# Designing a minibinder against BrxF

The target is BrxF, a P-loop-containing protein of the BREX-3 system from Moorella.

Target sequence: MLKIAMRTDELRKQIEAARSRYYRLLLIVGPFHSGKTQILLQLAQDAGCPYINLSLVLSQKLLEYPHRIRTLRLPRIVEAIIDDTVGDTVLLDNIEILFDPALQQDPLRLLQHISRTRTIVAAWSGKFEGRTL

Starting binder sequence: QKFKDFDDDEKIAKKLYKKLKKFQKKVGLTSDDPKALKKMVKDALDSKAPSKQELKAALAFQFLRYSDALQSSLSNAQKKKYKKLFKELIKIIQ

This is the structural model for those sequences.
């Protein structure tokens, strides 16, 4: 698809509009291989926003924690990963790890909470049924 | 000409599989563990991720899940060796 530039322009407008919302969260919804990574990488380049490959970074971090305490620590671990970046907007790619039943997290609630203080643009590979952010 | 990037992802996955197979032999795991690791690498390759980032994410996540399945049967010394191997594998895929 040769529409990435049009998608990033629209996303930049939505990012600006989201800054006034209670949850500053934007989801790019689509299956694997739908171009979400390319869109986020282009946006990071054009707008200077930090890009985080969450499943890559978080998997490495979680190895340092015993399995039994990961559920309690996960929100703070994700917040720390994001807080290590600079800027008002953070781009999250590959968030499938948050859906792991072993972590016992509600991924949408977690992202909403984090998006109270930073604008979060997240690639979402799951289904999104009837909820407005 | 654009097909060359796809080859790099396959090479990375093959390196990860070989290192995990060596680790399984070092810790005396059964043949079922080599099949599980082979399945993990094959599932990541078969995801047909269109980008290196998607492949890295899929492999890292699958290796974490596999690590969790193994840790209940490992001694503390074996757990340290496995964590070191996992960190080395992450360095390979960045």
């Amino acid at each position: 698809m040769l529409k990435i530039a049009m998608r990033t322009d629209e996303l930049r407008k939505q990012i600006e509009a989201a800054r006034s919302r209670y949850y500053r969260l934007l989801l790019i919804v689509g299956p694997f291989h739908s171009g979400k990574t390319q869109i986020l990488l282009q946006l990071a380049q054009d707008a200077g926003c930090p890009y985080i490959n969450l499943s890559l970074v978080l998997s490495q971090k979680l190895l340092e924690y015993p399995h039994r305490i990961r559920t309690l620590r996960l929100p703070r671990i994700v917040e720390a990963i994001i807080d290590d970046t600079v800027g008002d907007t953070v781009l999250l790619d590959n968030i499938e790890i948050l859906f792991d039943p072993a972590l016992q997290q509600d991924p949408l609630r977690l992202l909403q909470h984090i998006s109270r203080t930073r604008t979060i643009v997240a690639a979402w590979s799951g289904k999104f049924e009837g909820r407005t952010l | 000409q654009k097909f060359k990037d796809f080859d790099d992802d396959e090479k990375i996955a093959k390196k990860l599989y070989k290192k995990l197979k060596k680790f399984q032999k070092k810790v005396g795991l059964t043949s079922d563990d080599p099949k599980a690791l082979k399945k993990m690498v094959k599932d990541a390759l078969d995801s047909k991720a269109p980008s290196k980032q998607e492949l890295k994410a899929a492999l890292a996540f699958q290796f974490l899940r596999y690590s969790d399945a193994l840790q209940s049967s490992l001694s503390n010394a074996q757990k340290k060796k496995y964590k070191k191997l996992f960190k080395e594998l992450i360095k390979i895929i960045q």

All structures and binding effects described here come from computation, not from measurement.

## 1. Q53E and Q71E

Together, Q53E and Q71E boost predicted binding. In binder helix 3, E53 does just what the glutamine did: it packs against target T37 and Y51 and hydrogen-bonds to target N53, including through the backbone. Position 71, further along that helix, goes from no lasting contact to a light touch on target H67.

Both mutations add negative charge while preserving shape. That may suit E71, since the target has a positive R70 near H67, but the contacts change too little to explain the gain. This variant becomes the baseline.

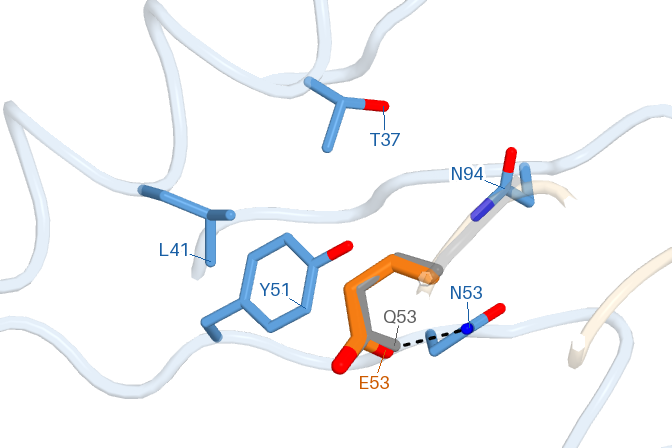
Q53E beside target T37, Y51 and N53, with the old side chain in gray, the new one in orange and target residues in blue. In every panel, a dashed line is a polar contact in that particular model; the discussion ignores those that don't recur across predictions.

## 2. S51E and E54Q

There is reason to expect that S51E with E54Q makes binding neither stronger nor weaker. Binder loop position 51 trades a glancing contact with target T37 for one with H33. In helix 3, E54 only grazes target H33, T37 and N94, whereas Q54 hydrogen-bonds to T37. Meanwhile, binder P50 stops packing against target H33.

The new bond and the lost packing may cancel, or both may matter little. The baseline stays as it is.

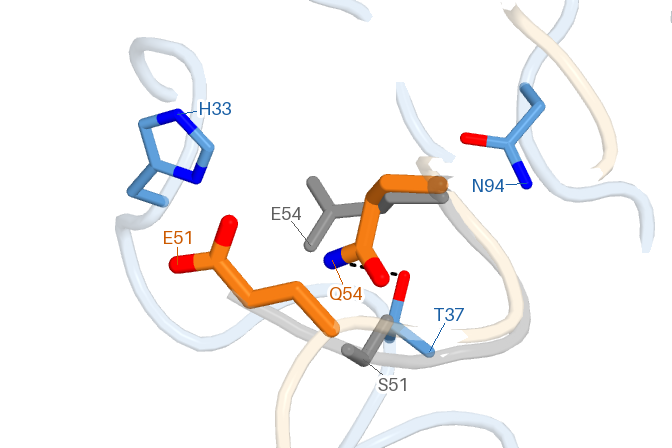
E54Q and S51E with target H33, T37 and N94.

## 3. E53F and A60V

E53F and A60V make for a much worse predicted binder. No reliable binding arrangement emerges, so only the old contacts offer clues.

Both sites are in binder helix 3. A phenylalanine ring cannot reproduce the side-chain hydrogen bonding available to E53 beside target N53. A60 sits against target L56, where a branched valine may be too bulky, and valine is also less comfortable in a helix. Either mutation could be responsible, and neither is kept.

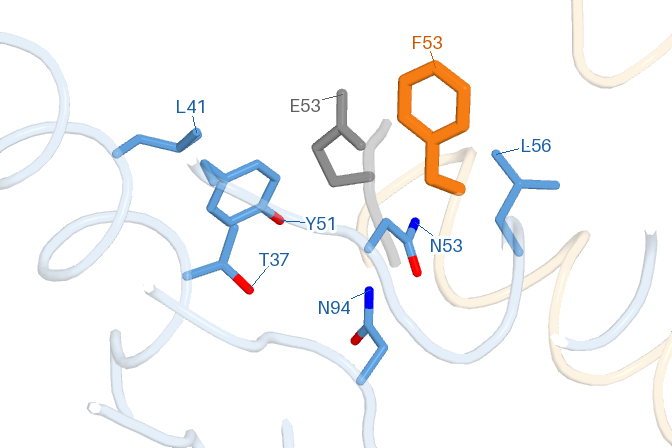
E53F among target residues including T37, Y51 and N53.

## 4. D68P and K83V

The predicted call on D68P with K83V is greatly enhanced binding. In binder helix 3, D68 packs against target H67 and forms a salt bridge with R70. Proline keeps the packing and gives up the bridge, but its neighbors engage R70: binder S67 gains a hydrogen bond to it, and binder L64 now packs against both R70 and target I97. Binder F61 loses its own packing on I97. In helix 4, position 83 only brushes target L63, before and after.

Proline usually disrupts a helix, but here it may reshape the backbone so that nearby side chains fit better. A contribution from V83 cannot be excluded. Both mutations enter the baseline.

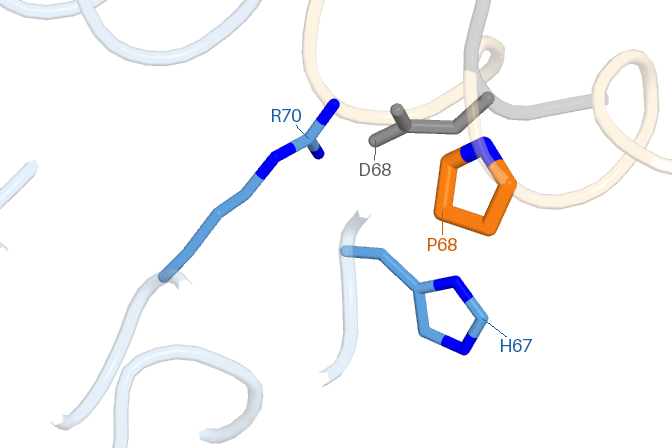
D68P next to target H67 and R70.

## 5. A57G, F61I and Q62L

What A57G, F61I and Q62L do, basically, is reduce predicted binding. All lie in binder helix 3. A57 packs against target N94, while glycine only skims target N53, S55 and L56. Position 61 moves from target D100 to S55, E96 and I97, and binder R65 gains a salt bridge with D100. Position 62 has no lasting target contact in either form. Binder K48 loses its backbone hydrogen bond to target H33.

Glycine removes a packing methyl group and tends to loosen a helix, which could outweigh the new contacts, though the three effects cannot be separated here. The baseline is unchanged.

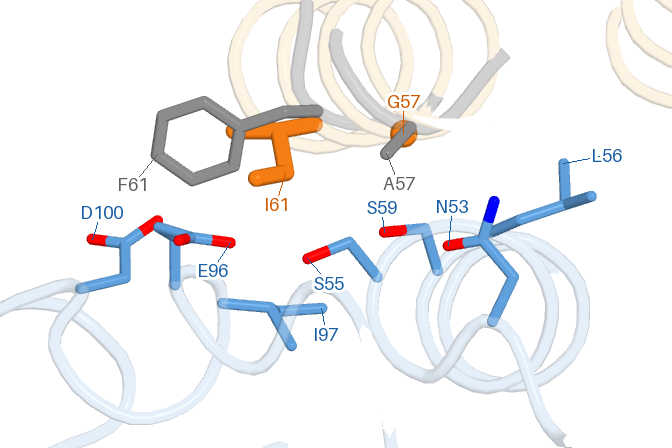
F61I and A57G with target residues including S55, L56, E96, I97 and D100.

## 6. A49T and A57K

A49T with A57K can be expected to make binding much weaker. The variant cannot be placed on the target with any confidence. In the baseline, binder loop residue A49 lightly touches target F32, and A57 in helix 3 rests against target N94.

A long, charged lysine may not fit where a methyl group sat. Taken with the glycine variant, this suggests that alanine is about the size position 57 needs, although neither test changes it alone. Both mutations are dropped.

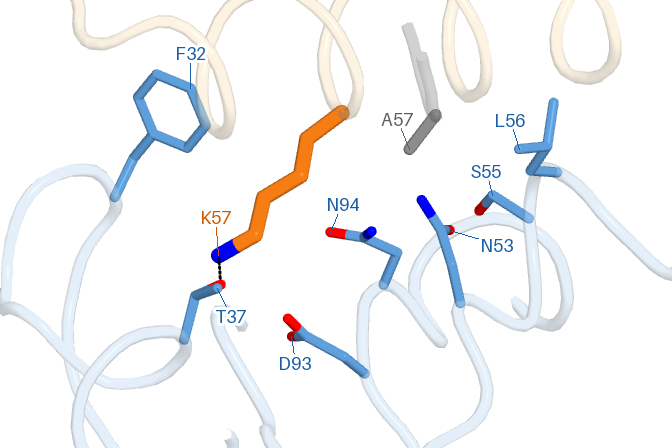
A57K among target residues including N53, S55, L56 and N94.

## 7. K48Y and E71S

Against BrxF, K48Y and E71S yield a far poorer predicted binder. Binder loop position 48 keeps its backbone hydrogen bond to target H33, a bond that needs no particular side chain.

The visible loss is in helix 3. In the current baseline, E71 packs against target P66 and H67, hydrogen-bonds to the backbone and side chain of H67, and forms a salt bridge with R70. Serine, short and uncharged, keeps none of this. That is the likelier cause, though the tyrosine may also carry a cost. The baseline stands.

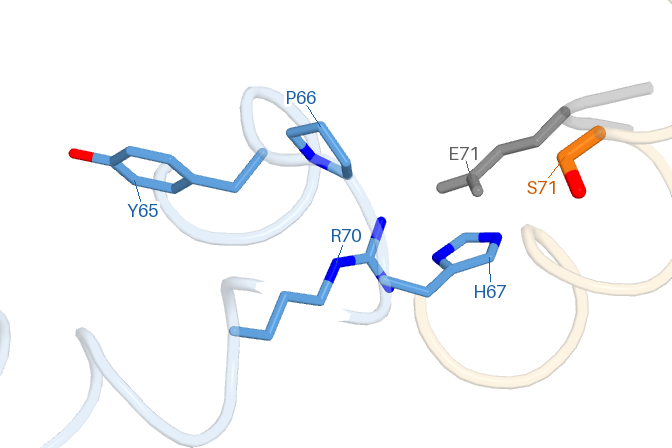
E71S with target Y65, P66, H67 and R70.

## 8. V83E and F86H

For V83E with F86H, the prediction is sharply reduced binding. No dependable complex is obtained. Both positions are in binder helix 4, where V83 grazes target L63 and F86 packs against target Q60 and L63.

Histidine is smaller and more polar than phenylalanine, and glutamate brings a charge close to the same leucine. The exposed hydrophobic side chain of L63 probably favors a nonpolar cover. Neither mutation is carried forward.

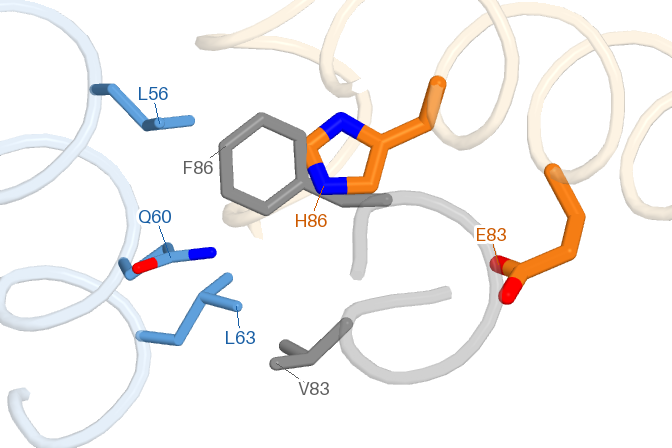
F86H and V83E near target L56, Q60 and L63.

## 9. F3Y, P50F and F61E

The net effect of F3Y, P50F and F61E is a large drop in predicted binding. Near the binder's N-terminus, Y3 gains only a faint contact with target K3. In the loop, P50 packs against target F32 and H33, but F50 keeps only F32. In helix 3, position 61 leaves target D100 to pack against and hydrogen-bond with S55.

The binder shifts on the target, losing the backbone hydrogen bond from its K48 to target H33 and a hydrogen bond from its E71 to target H67. E61 may be repelled by the target's acidic E96 and D100, and the larger F50 may displace the loop. The baseline is retained.

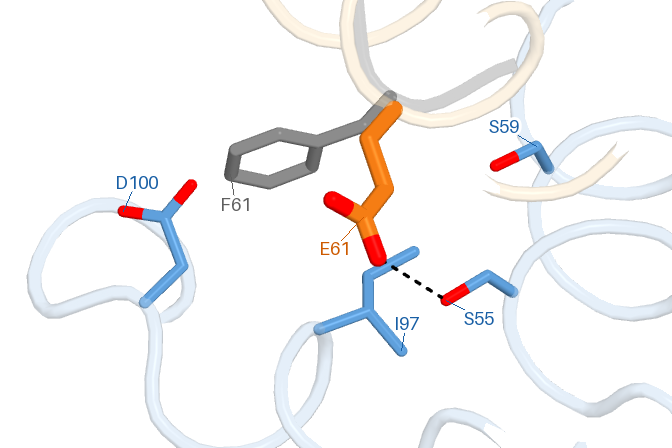
F61E with target S55, S59, I97 and D100.

## 10. K48M and F86W

There is reason to expect much weaker binding from K48M with F86W. Binder loop position 48 again keeps its backbone bond to target H33. In helix 4, the packing of F86 against target Q60 and L63 dwindles to a slight touch between W86 and L63. Binder F61 regains target I97, but binder E71 stops packing against target H67.

Tryptophan may be too large to settle where phenylalanine does. Both variants that replace K48 also fare badly, however, so the lysine could matter in ways the contacts do not show. These mutations are set aside.

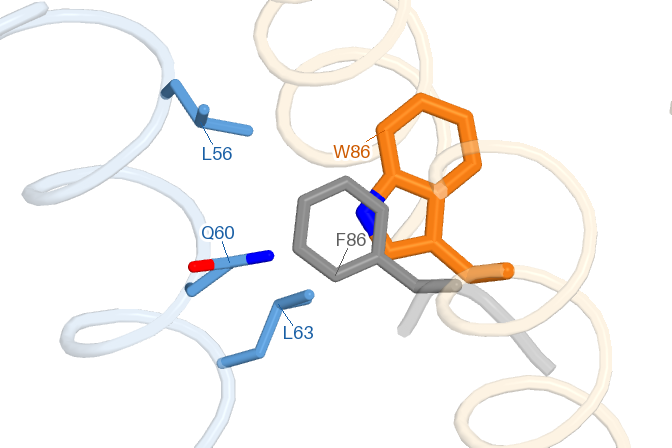
F86W beside target L56, Q60 and L63.

## 11. F3Q and P68Y

F3Q and P68Y make for a much worse binder in the prediction. Binder position 3 has no lasting target contact before or after. In helix 3, Y68 packs against target H67 as proline does, but nearby binder E71 loses a hydrogen bond to that histidine.

Contact with H67 from position 68 is apparently not enough, and proline's compact shape or backbone constraint may help position E71. This small contact change does not fully explain so large a decline. The baseline keeps F3 and P68.

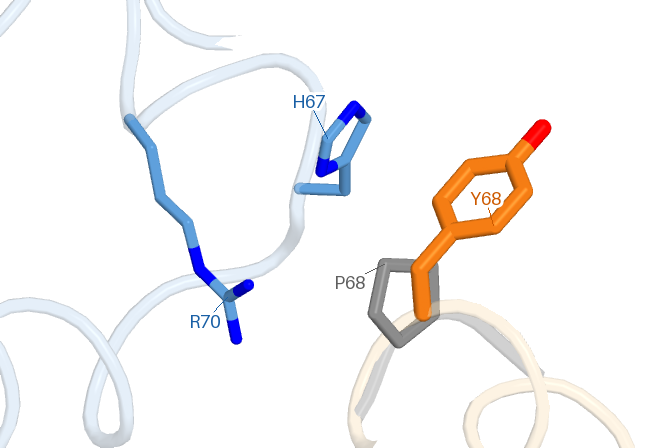
P68Y with target H67 and R70.

## 12. A49S, E53Q and K87R

The predicted call on A49S, E53Q and K87R is greatly reduced binding. The variant finds no convincing position on the target. In the baseline, binder loop residue A49 grazes target F32, E53 in helix 3 meets target T37, Y51 and N53, and K87 in helix 4 packs against target Q60.

All three mutations are conservative, and Q53 makes the same contacts as E53 in the starting design, so the contacts do not explain the result. None is adopted.

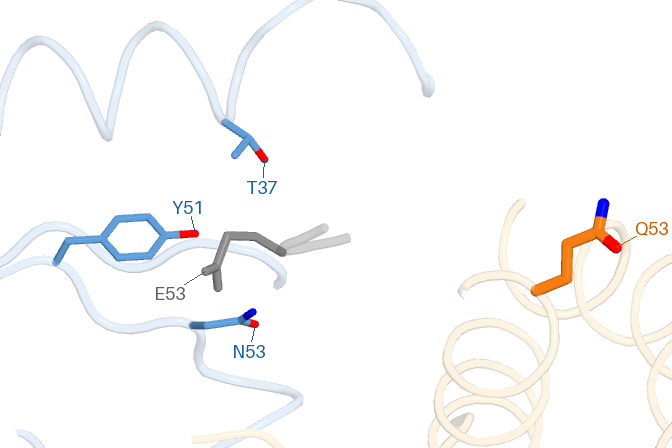
E53Q with target T37, Y51 and N53, the variant being overlaid on the baseline's bound position.

## 13. S67D and P68T

What S67D and P68T do is cut predicted binding substantially. In binder helix 3, S67 hydrogen-bonds to target R70. D67 forms a salt bridge with it instead, hydrogen-bonds to target H67 and packs against target L63. T68, however, only brushes target H67, R70 and A102, where proline packs against H67.

The binder also shifts. Its F61 gains target I97, but its K48 loses the bond to target H33, its L64 leaves target R70, and its E71 loses the bond to the backbone of target H67. The new local contacts seem to come at the expense of the overall fit. The baseline does not change.

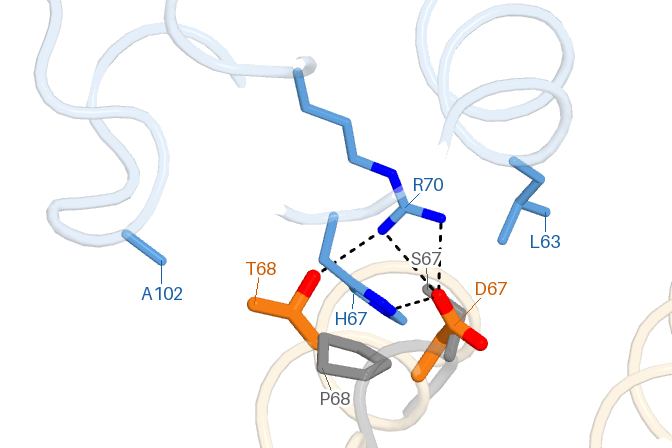
S67D and P68T with target L63, H67, R70 and A102.

## 14. E53R, F63L and Y82Q

E53R, F63L and Y82Q are expected to make binding far weaker. No trustworthy bound structure results. Arginine reverses the charge and lengthens the side chain at binder position 53, which may disrupt its fit against target T37, Y51 and N53.

Binder F63 in helix 3 and Y82 in helix 4 only touch target L63 lightly, but removing both aromatic rings could disturb the binder's own packing. The cause remains open, and the variant is discarded.

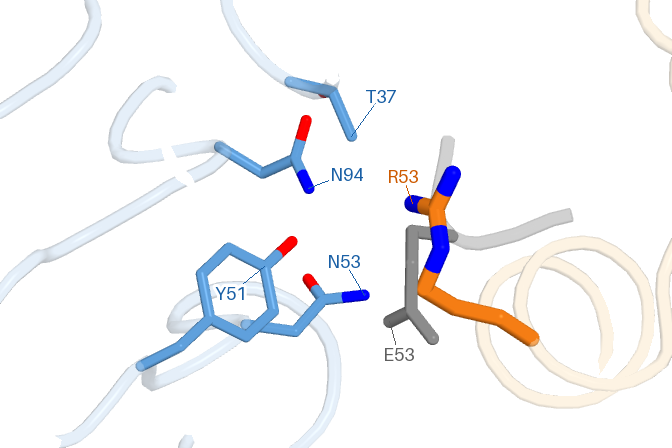
E53R with target T37, Y51, N53 and N94, the variant being overlaid on the baseline's bound position.

## 15. P50S, E54S and F61I

Against the target, P50S, E54S and F61I make for a better predicted binder. Binder loop position 50 keeps its packing on target H33 and gives up F32. In helix 3, position 54 also loses a light touch on F32 but still grazes target T37 and N94. I61 packs against target S55, E96 and I97 rather than D100, and binder R65 forms a salt bridge with D100.

The same rearrangement around position 61 appears in variant 5, suggesting that isoleucine fits against I97 and frees D100 for the arginine. The predicted loss there may therefore come from A57G or Q62L, although the two serines could also contribute to the gain here. All three mutations join the baseline.

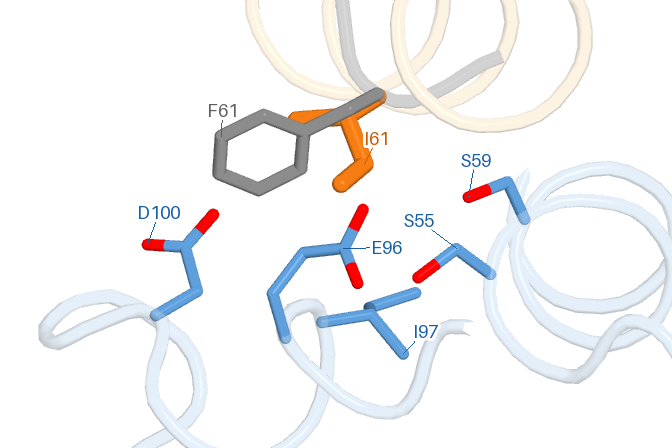
F61I with target S55, S59, E96, I97 and D100.

## 16. F3K, A13L and V83R

For F3K, A13L and V83R, the call is much lower predicted binding. Binder position 3 and helix 1 position 13 have no lasting target contact in either form, and R83 in helix 4 loses valine's light touch on target L63.

The larger changes lie elsewhere. Binder P34 now packs against target P101, and binder L37 against target E96 and D100. Binder K48 and S50 lose their hold on target H33, and binder E53 comes away from target Y51. The mutations may alter how the binder's helices pack together, which would affect the interface indirectly. The baseline is kept.

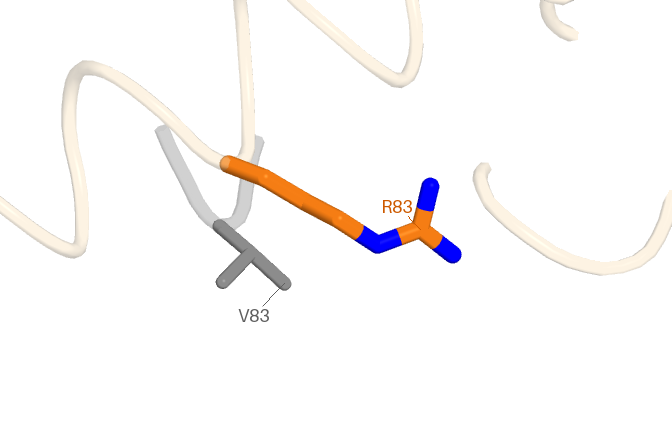
V83R, with the baseline binder overlaid on the variant's bound position and no target residue close enough to draw.

## The best design

Variant 15 is the best overall. It carries P50S, Q53E, E54S, F61I, D68P, Q71E and K83V, and is predicted to bind far better than the starting design, with a confidently modelled interface.

Final binder sequence: QKFKDFDDDEKIAKKLYKKLKKFQKKVGLTSDDPKALKKMVKDALDSKASSKESLKAALAIQFLRYSPALESSLSNAQKKKYVKLFKELIKIIQ

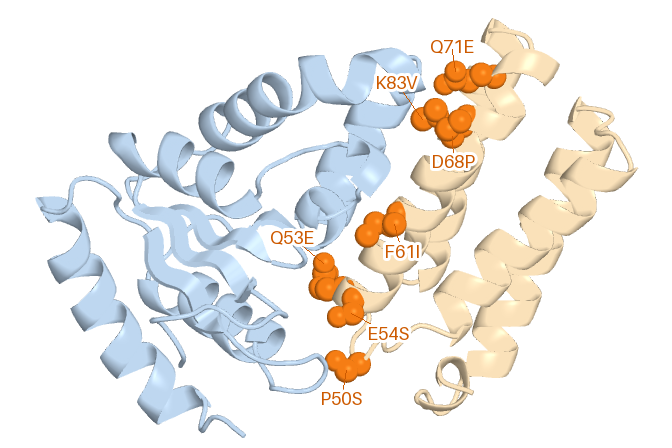
The final complex, with the target in pale blue, the binder in pale orange and the side chains that differ from the start as orange spheres.

## What the predictions favor

Every variant combines mutations, so preferences at individual positions are inferences.

Binder helix 3 carries most of the interface. At one end, the predictions favor glutamate at 53 against target T37, Y51 and N53, and small alanines at 57 and 60 against target N94 and L56. In the middle, they favor aliphatic side chains, with I61 on target S55, E96 and I97 and L64 on target S59, L62, L63, R70 and I97. Binder R65 supplies a positive partner for target D100. At the other end, they favor serine at 67, proline at 68 and glutamate at 71, which together engage target P66, H67 and R70.

Binder helix 4 covers target L56, Q60 and L63 with Y82, F86, K87 and I90, and phenylalanine looks better suited to 86 than histidine or tryptophan. The loop holds target F32 and H33 through binder K48 and S50, and the backbone bond from K48 to H33 is lost in several poorer variants.

The predictions argue against an aromatic or positive residue at 53, glycine or bulk at 57, an acid at 61, replacing P68 and shortening E71. They also disfavor gaining a local hydrogen bond or salt bridge at the cost of the binder's fit against target H33 and H67.